# Fitting a helical minibinder to a GAF domain

The target, a GAF domain-containing protein, poses a mixed chemical problem. Its site sets aliphatic side chains among charged groups and the exposed backbone of glycine-containing loops. Covering nonpolar surface is generally favorable, but any polar group that loses its water in the process needs a new partner.

Target sequence: MSSQFESFDDVCASARETVGVRLFTASVIADEGSSMARIYTTHPEVYPIGGKKTLSGDTNPVWLEQVLIGQQPFLGADIEAVRAFFFDSGTIESLGCGAIVNVPVVSGGRTIGSMNFLAPEGSYDQSSVDAAVVVAGRSVQLLEAALAATS

Starting minibinder, 72 residues long: MSKEILDFIKESFKRLKERGLKVNELDVKIELHKKIKEYAKKNPNYTEEDVRKIVIDFLKELKKELIKEKNQ

Here is the predicted structure of the unmutated complex.
């Protein structure tokens, strides 16, 4: 059984060490499966806790199908990909980020949230995705607890 | 449209209905996505897109039947 992180600060520390992040956030599925709510952020002035995106209106449908429905990680390796998939790409770029990895967090076959790793353009490749998946896999119990506290 | 594909999907849909009150909209989409992939993997004569189209057509037909029942 994989060692589980006990706090989001520990998750973030591991993300910095093994993936490399300028911006790290975590979100849970909320509102009966209709939205995603941010529960952890390294940049609360720009991406505050409690920020929500609806899955039907505020989320790219290809991303939704791949990440939350298909339960597969997403890699946006350059600014072109970030702009194509994320409504908030301007804000992402303002923080010096131009690459993103999103990893769905899955418990009992259900997608309960996502972990989001952001860094400058060119920072990420498949090895970064694989490392992010490991971090997310060690965060399942922590995200389950956070989800239970918000429902 | 293959009867075998529809029977497989109907069984999955039945299990989703059994979970209905405790299963949100995203959970339904995840389950259907998994079953489409499972069927295509077990039945190499059909791609995931082939199976998806059959499932979508089934859901459209089911919706039409529910509308007819409301209009009676």

Every structure here is computed, and each effect comes from comparing predicted interfaces, with nothing measured. Each step makes one or more substitutions in the best design so far, called the parent.

## The start of helix 2 and the loop before it

Step 1 makes N24H. Binder N24 sits in the loop before helix 2, against target E32 and G33. The modelled interaction gets weaker. The histidine hydrogen bonds to the backbone of E32 but loses G33, and binder L26 loses target L68. The bulkier ring may disturb the neighboring packing by more than its hydrogen bond repays.

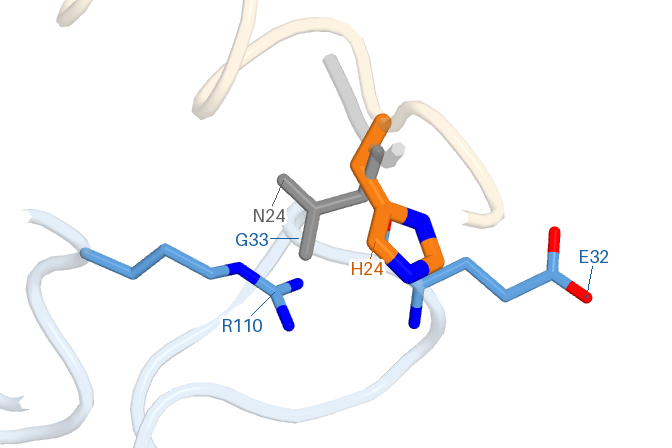
N24H beside target E32, G33 and R110, with the old side chain gray, the new one orange and target residues blue. Here and below, any dashes link polar atoms that lie close in one sampled model; a bond that most other predictions lack is treated as absent in the text.

Step 2 makes L26Y in helix 2, where the leucine rests on a hydrophobic patch formed by target I29, L55 and L68. The variant is a far poorer predicted binder. It cannot be placed reliably on the target, so there are no new contacts to interpret. Plausibly the patch cannot accommodate a long, rigid ring with a polar tip.

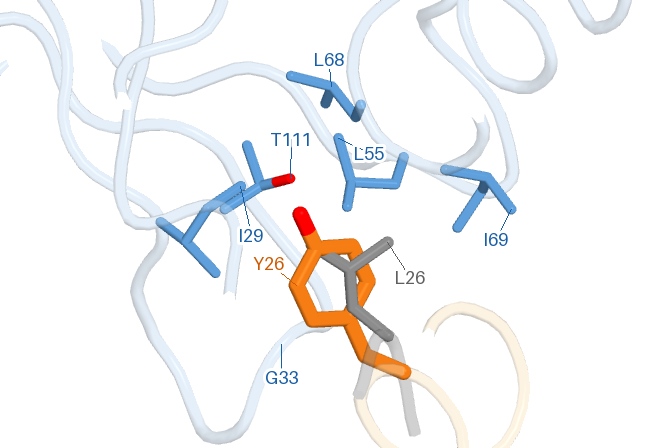
L26Y among target I29, L55, L68 and I69.

Step 3 tries L26V, a smaller side chain in place of the same leucine against target I29, L55 and L68. The modelled interaction weakens, and the placement is again uncertain. Valine probably reaches less far, and its β-branching suits a helix less well. With larger and smaller replacements both losing, leucine's shape appears to matter.

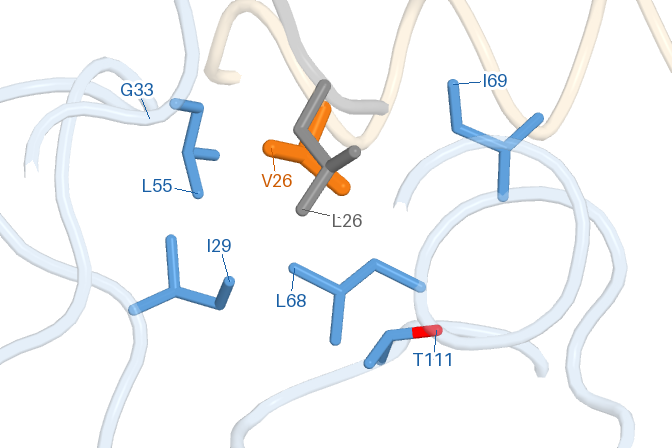
L26V among target I29, L55, L68 and I69.

## Helix 2 along target I69 and R110

Step 4 combines D27N and K29R. Binder D27 forms a salt bridge with target R110, while binder K29 lies against target I69. Predicted binding is about the same. N27 still touches R110 without the charge pairing, and R29 keeps I69 while adding a salt bridge to target E65. Binder K22 and N24 also gain polar contacts with target E32. These changes might cancel, or each might matter little.

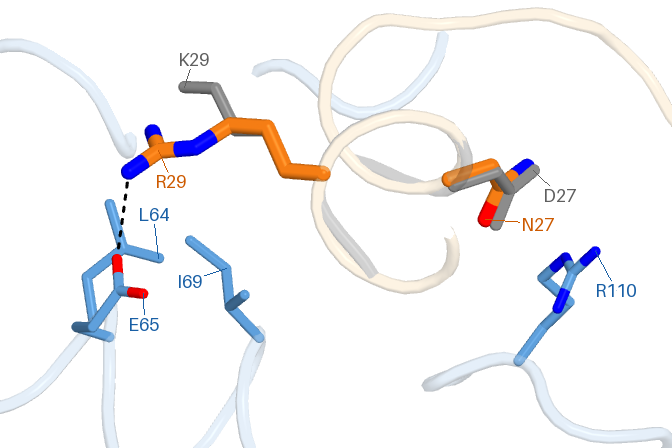
D27N and K29R near target E65, I69 and R110.

Step 5 isolates K29R, again replacing the lysine that lies on target I69. The modelled interaction is essentially unchanged, so the starting design remains the parent. The bridge to target E65 reappears without evident benefit, perhaps because water already solvates both charges well. Comparison with step 4 suggests that D27N costs little, at least alongside R29.

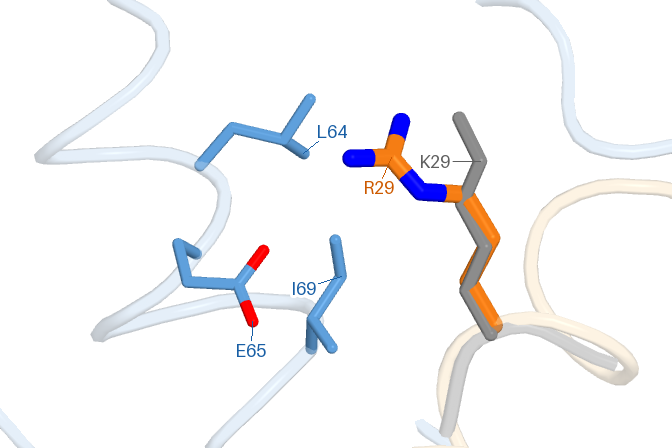
K29R near target L64, E65 and I69.

Step 6 pairs I30R with K34M. Binder I30 touches target I69 and T111, and binder K34 hydrogen bonds to the backbone of target G109. The result is a poorer predicted binder. R30 hydrogen bonds to target Q71 and the I69 backbone, and binder E25 gains a backbone bond to target E32, but M34 finds no lasting partner. Lost nonpolar packing or the lost G109 bond could be responsible.

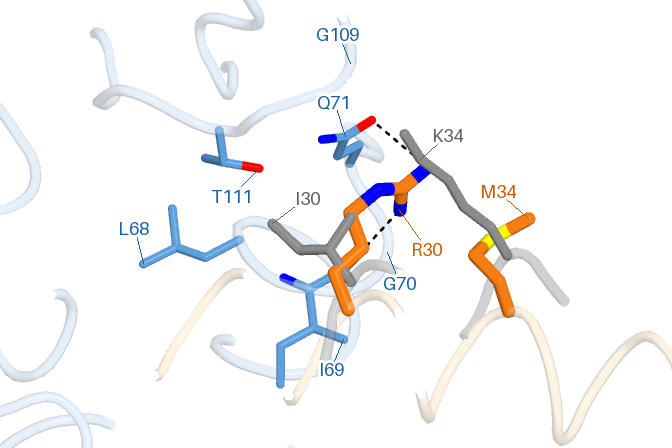
I30R and K34M near target I69, Q71, G109 and T111.

Step 7 makes H33R, replacing a histidine that sits against target I69 and G70. The modelled interaction gets much stronger, and this design becomes the parent. R33 keeps those contacts and reaches target E65 with a salt bridge. The binder also shifts: its E25 and L26 form backbone-to-backbone hydrogen bonds with target E32 and G33, respectively, while its I30 and K34 release target T111 and G109. Since a bridge to E65 brings no gain in step 5, the benefit may owe more to this new seating than to the charge pair.

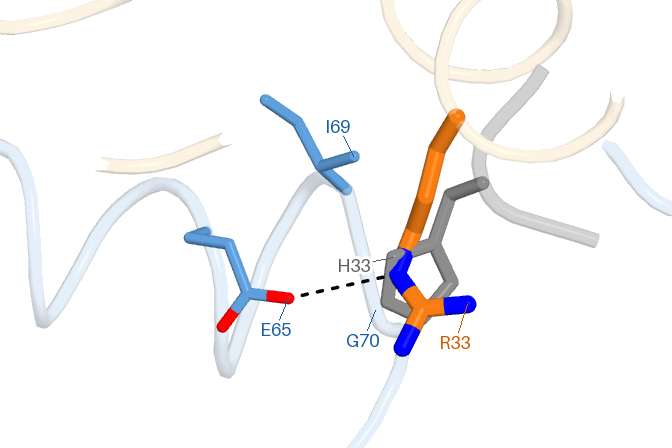
H33R beside target E65, I69 and G70.

## The flanking helices

Step 8 places K10F in helix 1, where the lysine has no persistent contact with the target. Predicted binding becomes much weaker. The phenylalanine finds no partner either, and the hydrogen bonds from binder L26 to target G33 and from binder K29 to target S56 disappear. In this parent, the ring seems to unsettle the interface without burying itself against the target.

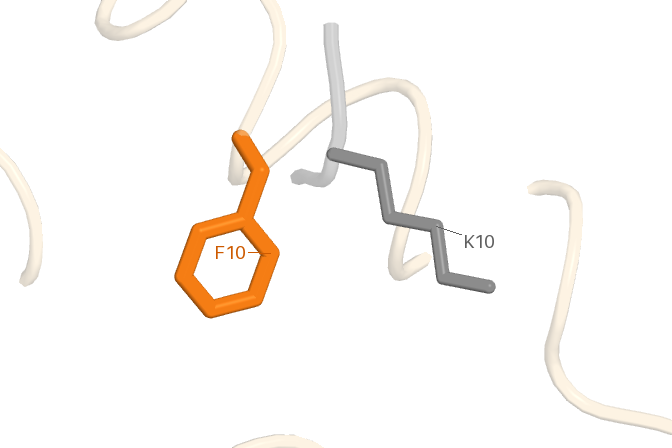
K10F, with the old binder laid onto the new pose and no target residue close enough to draw.

Step 9 reverses a charge in helix 3 with K63E, at a lysine that touches target P61. The variant is neither a better nor a poorer predicted binder and is not kept. E63 leaves the target and some other contacts lapse, while binder L26 gains target I69 and binder I30 regains target T111. The lysine's contact appears dispensable.

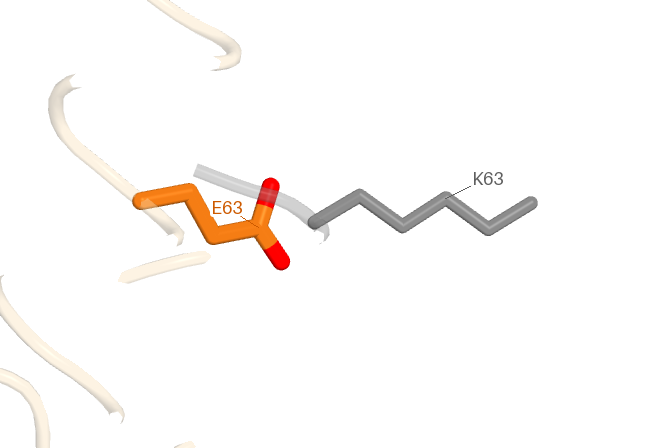
K63E, with the old binder superimposed on the new pose and no target residue near enough to show.

## The target loops around E32 and S56

Step 10 combines E25D and K29L. Binder E25 bonds through its backbone to target E32 and touches target G33; binder K29 hydrogen bonds to target S56 and lies on target I69. The modelled interaction gets stronger, and both substitutions pass into the parent. D25 keeps the glutamate's contacts and adds target S34, while L29 retains I69 and gives up S56. The pose shifts, bringing binder K10 against S56 and taking binder R52 and V55 off target E65. A shorter acid may fit the loop more closely, and leucine suits a nonpolar neighbor, but neither can be credited alone.

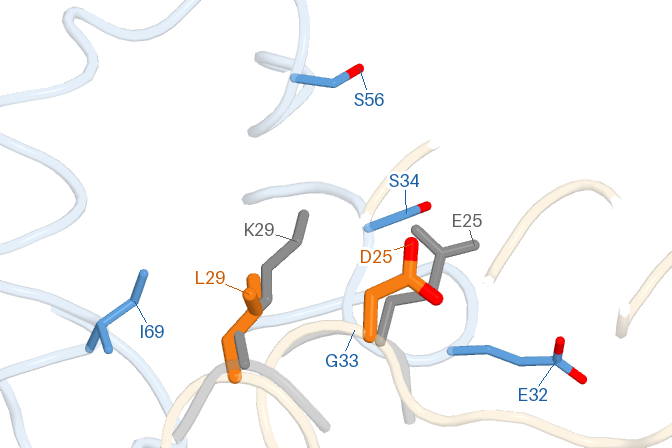
E25D and K29L near target E32, G33, S34, S56 and I69.

Step 11 makes N24E and D27S. Binder N24 touches target E32, and binder D27 pairs with target R110. This is a far poorer predicted binder. E24 puts a negative charge close to E32, S27 no longer holds R110, and binder I30 loses target T111. Repulsion and lost contact are both plausible causes, and this step cannot separate them.

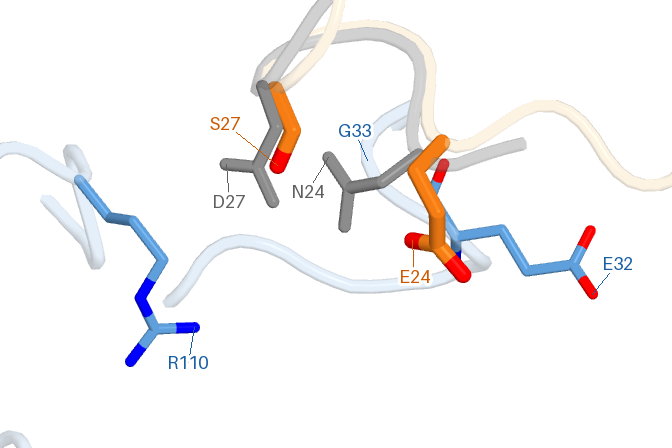
N24E and D27S beside target E32, G33 and R110.

Step 12 makes K10F in the current parent, whose lysine touches target S56. The modelled interaction strengthens, and F10 is carried forward. The ring lies against target L55, S56 and L64, and binder K3 gains target P61, although binder R33 loses its bridge to target E65. The contrast with step 8 suggests that the shift in step 10 brings a nonpolar surface within the ring's reach. A substitution's value depends on the parent that receives it.

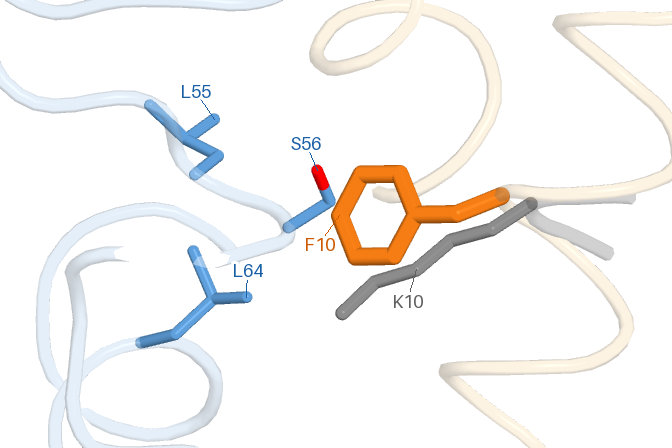
K10F beside target L55, S56 and L64.

Step 13 combines F10I and D27R, replacing the ring on target L55, S56 and L64 and the acid paired with target R110. The modelled interaction gets much weaker. Binder I10 reaches only S56, and binder R27 puts positive charge beside R110. Reduced hydrophobic burial, repulsion or both probably account for the loss, which occurs even though the bridge from binder R33 to target E65 returns.

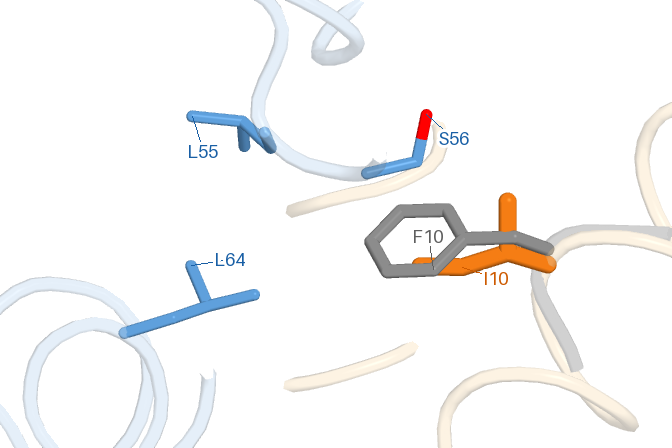
F10I beside target L55, S56 and L64.

## Binder positions outside the contact surface

Step 14 makes E38A and K41A in helix 2, where neither residue has a lasting target contact. The variant is a much poorer predicted binder. The alanines also stay off the target, but the pose shifts: binder F10 leaves target L55 and S56, and binder K3 leaves target P61. The effect appears indirect, perhaps through the arrangement of the binder's helices.

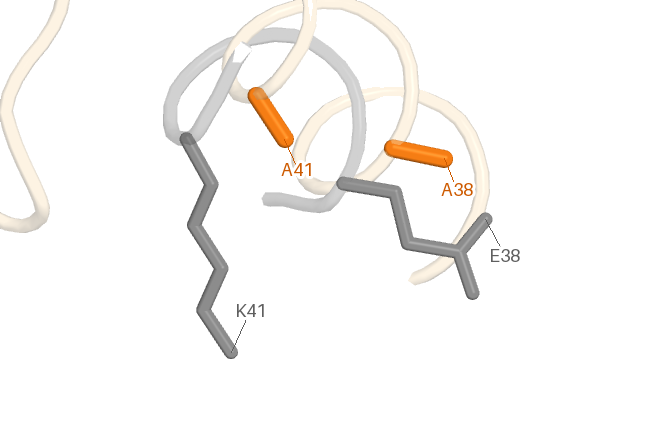
E38A and K41A, with no target residue close enough to draw.

Step 15 makes V55A in helix 3, at a valine with no regular target contact in this parent. Predicted binding holds level, and the parent stays. The alanine makes no contact either, suggesting that the interface does not depend on valine's bulk here.

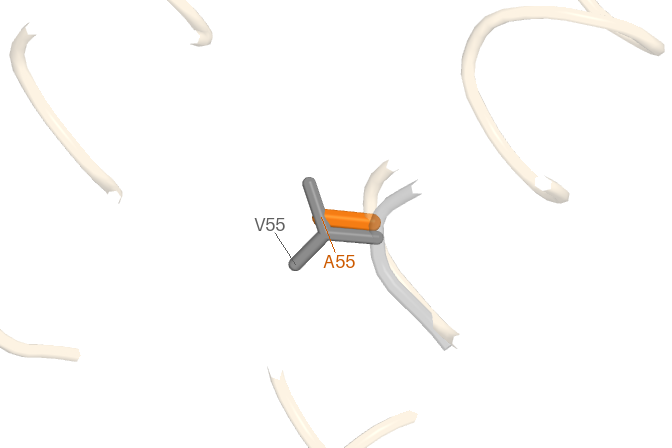
V55A, with no target residue near enough to show.

Step 16 combines V55A with R19M in helix 1; neither original residue consistently touches the target. The modelled interaction is about as strong as before, and neither substitution is kept. Both new side chains remain out of the interface, so these positions seem tolerant of these changes.

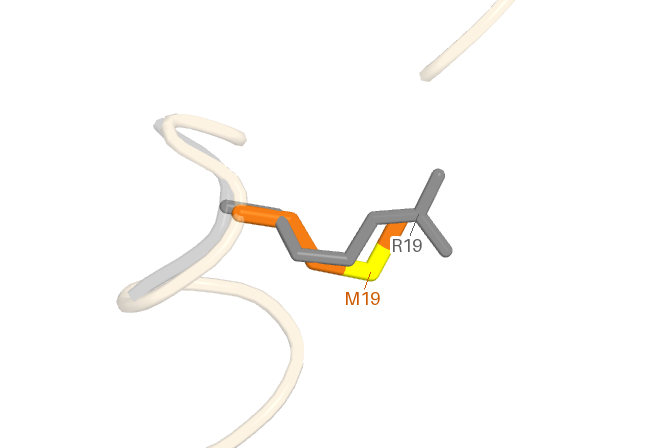
R19M, with no target residue within drawing range.

Step 17 makes K41A alone, removing a helix 2 lysine that has no stable target partner. The modelled interaction becomes far weaker. A41 has no partner either, yet binder F10 again loses target L55 and S56, and binder K3 loses target P61. K41A is thus enough to produce a loss like that in step 14, while E38A alone remains untested. The lysine may help position the helices, but the contacts do not show how.

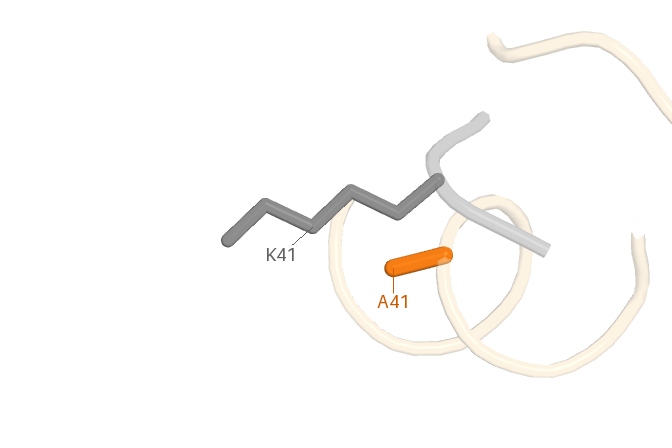
K41A, with no target residue close enough to draw.

## The whole interface

The best design is the parent from step 12, carrying K10F, E25D, K29L and H33R. It is a far better predicted binder than the start, and its interface is modelled with confidence.

Final sequence: MSKEILDFIFESFKRLKERGLKVNDLDVLIELRKKIKEYAKKNPNYTEEDVRKIVIDFLKELKKELIKEKNQ

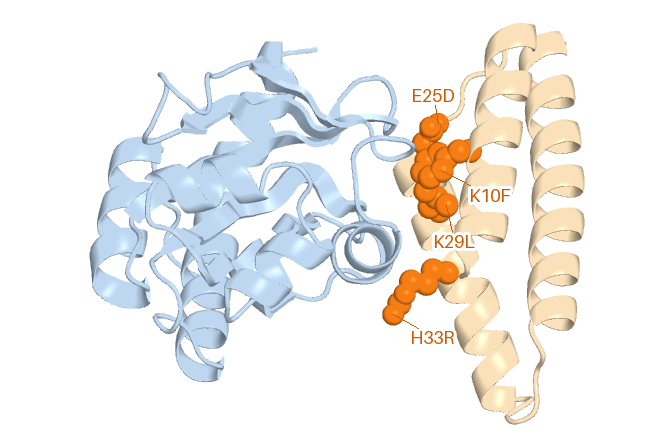
The final complex, with the target pale blue, the binder pale orange and side chains that differ from the start shown as orange spheres.

The predictions favor a nonpolar center with backbone hydrogen bonds at its edge. Binder position 26 prefers leucine to tyrosine or valine for covering target I29, L55 and L68, and the backbone at binder positions 25 and 26 pairs with target E32 and G33. Binder L29 and I30 cover target I69, with D25 and L29 supported only as a pair. Position 33 favors arginine against target I69 and G70, even though its salt bridge is absent from the final model. Position 10 favors phenylalanine on target L55, S56 and L64, but only once helix 1 sits within reach.

At the rim, the predictions favor keeping asparagine at binder position 24 and aspartate at 27, where asparagine also appears tolerated. They argue against histidine at 24 and, on the less certain evidence of paired substitutions, against an acid beside target E32, a base beside target R110 or arginine at binder position 30. They also favor keeping binder K41, whose replacement by alanine greatly weakens the modelled interaction from outside the contact surface.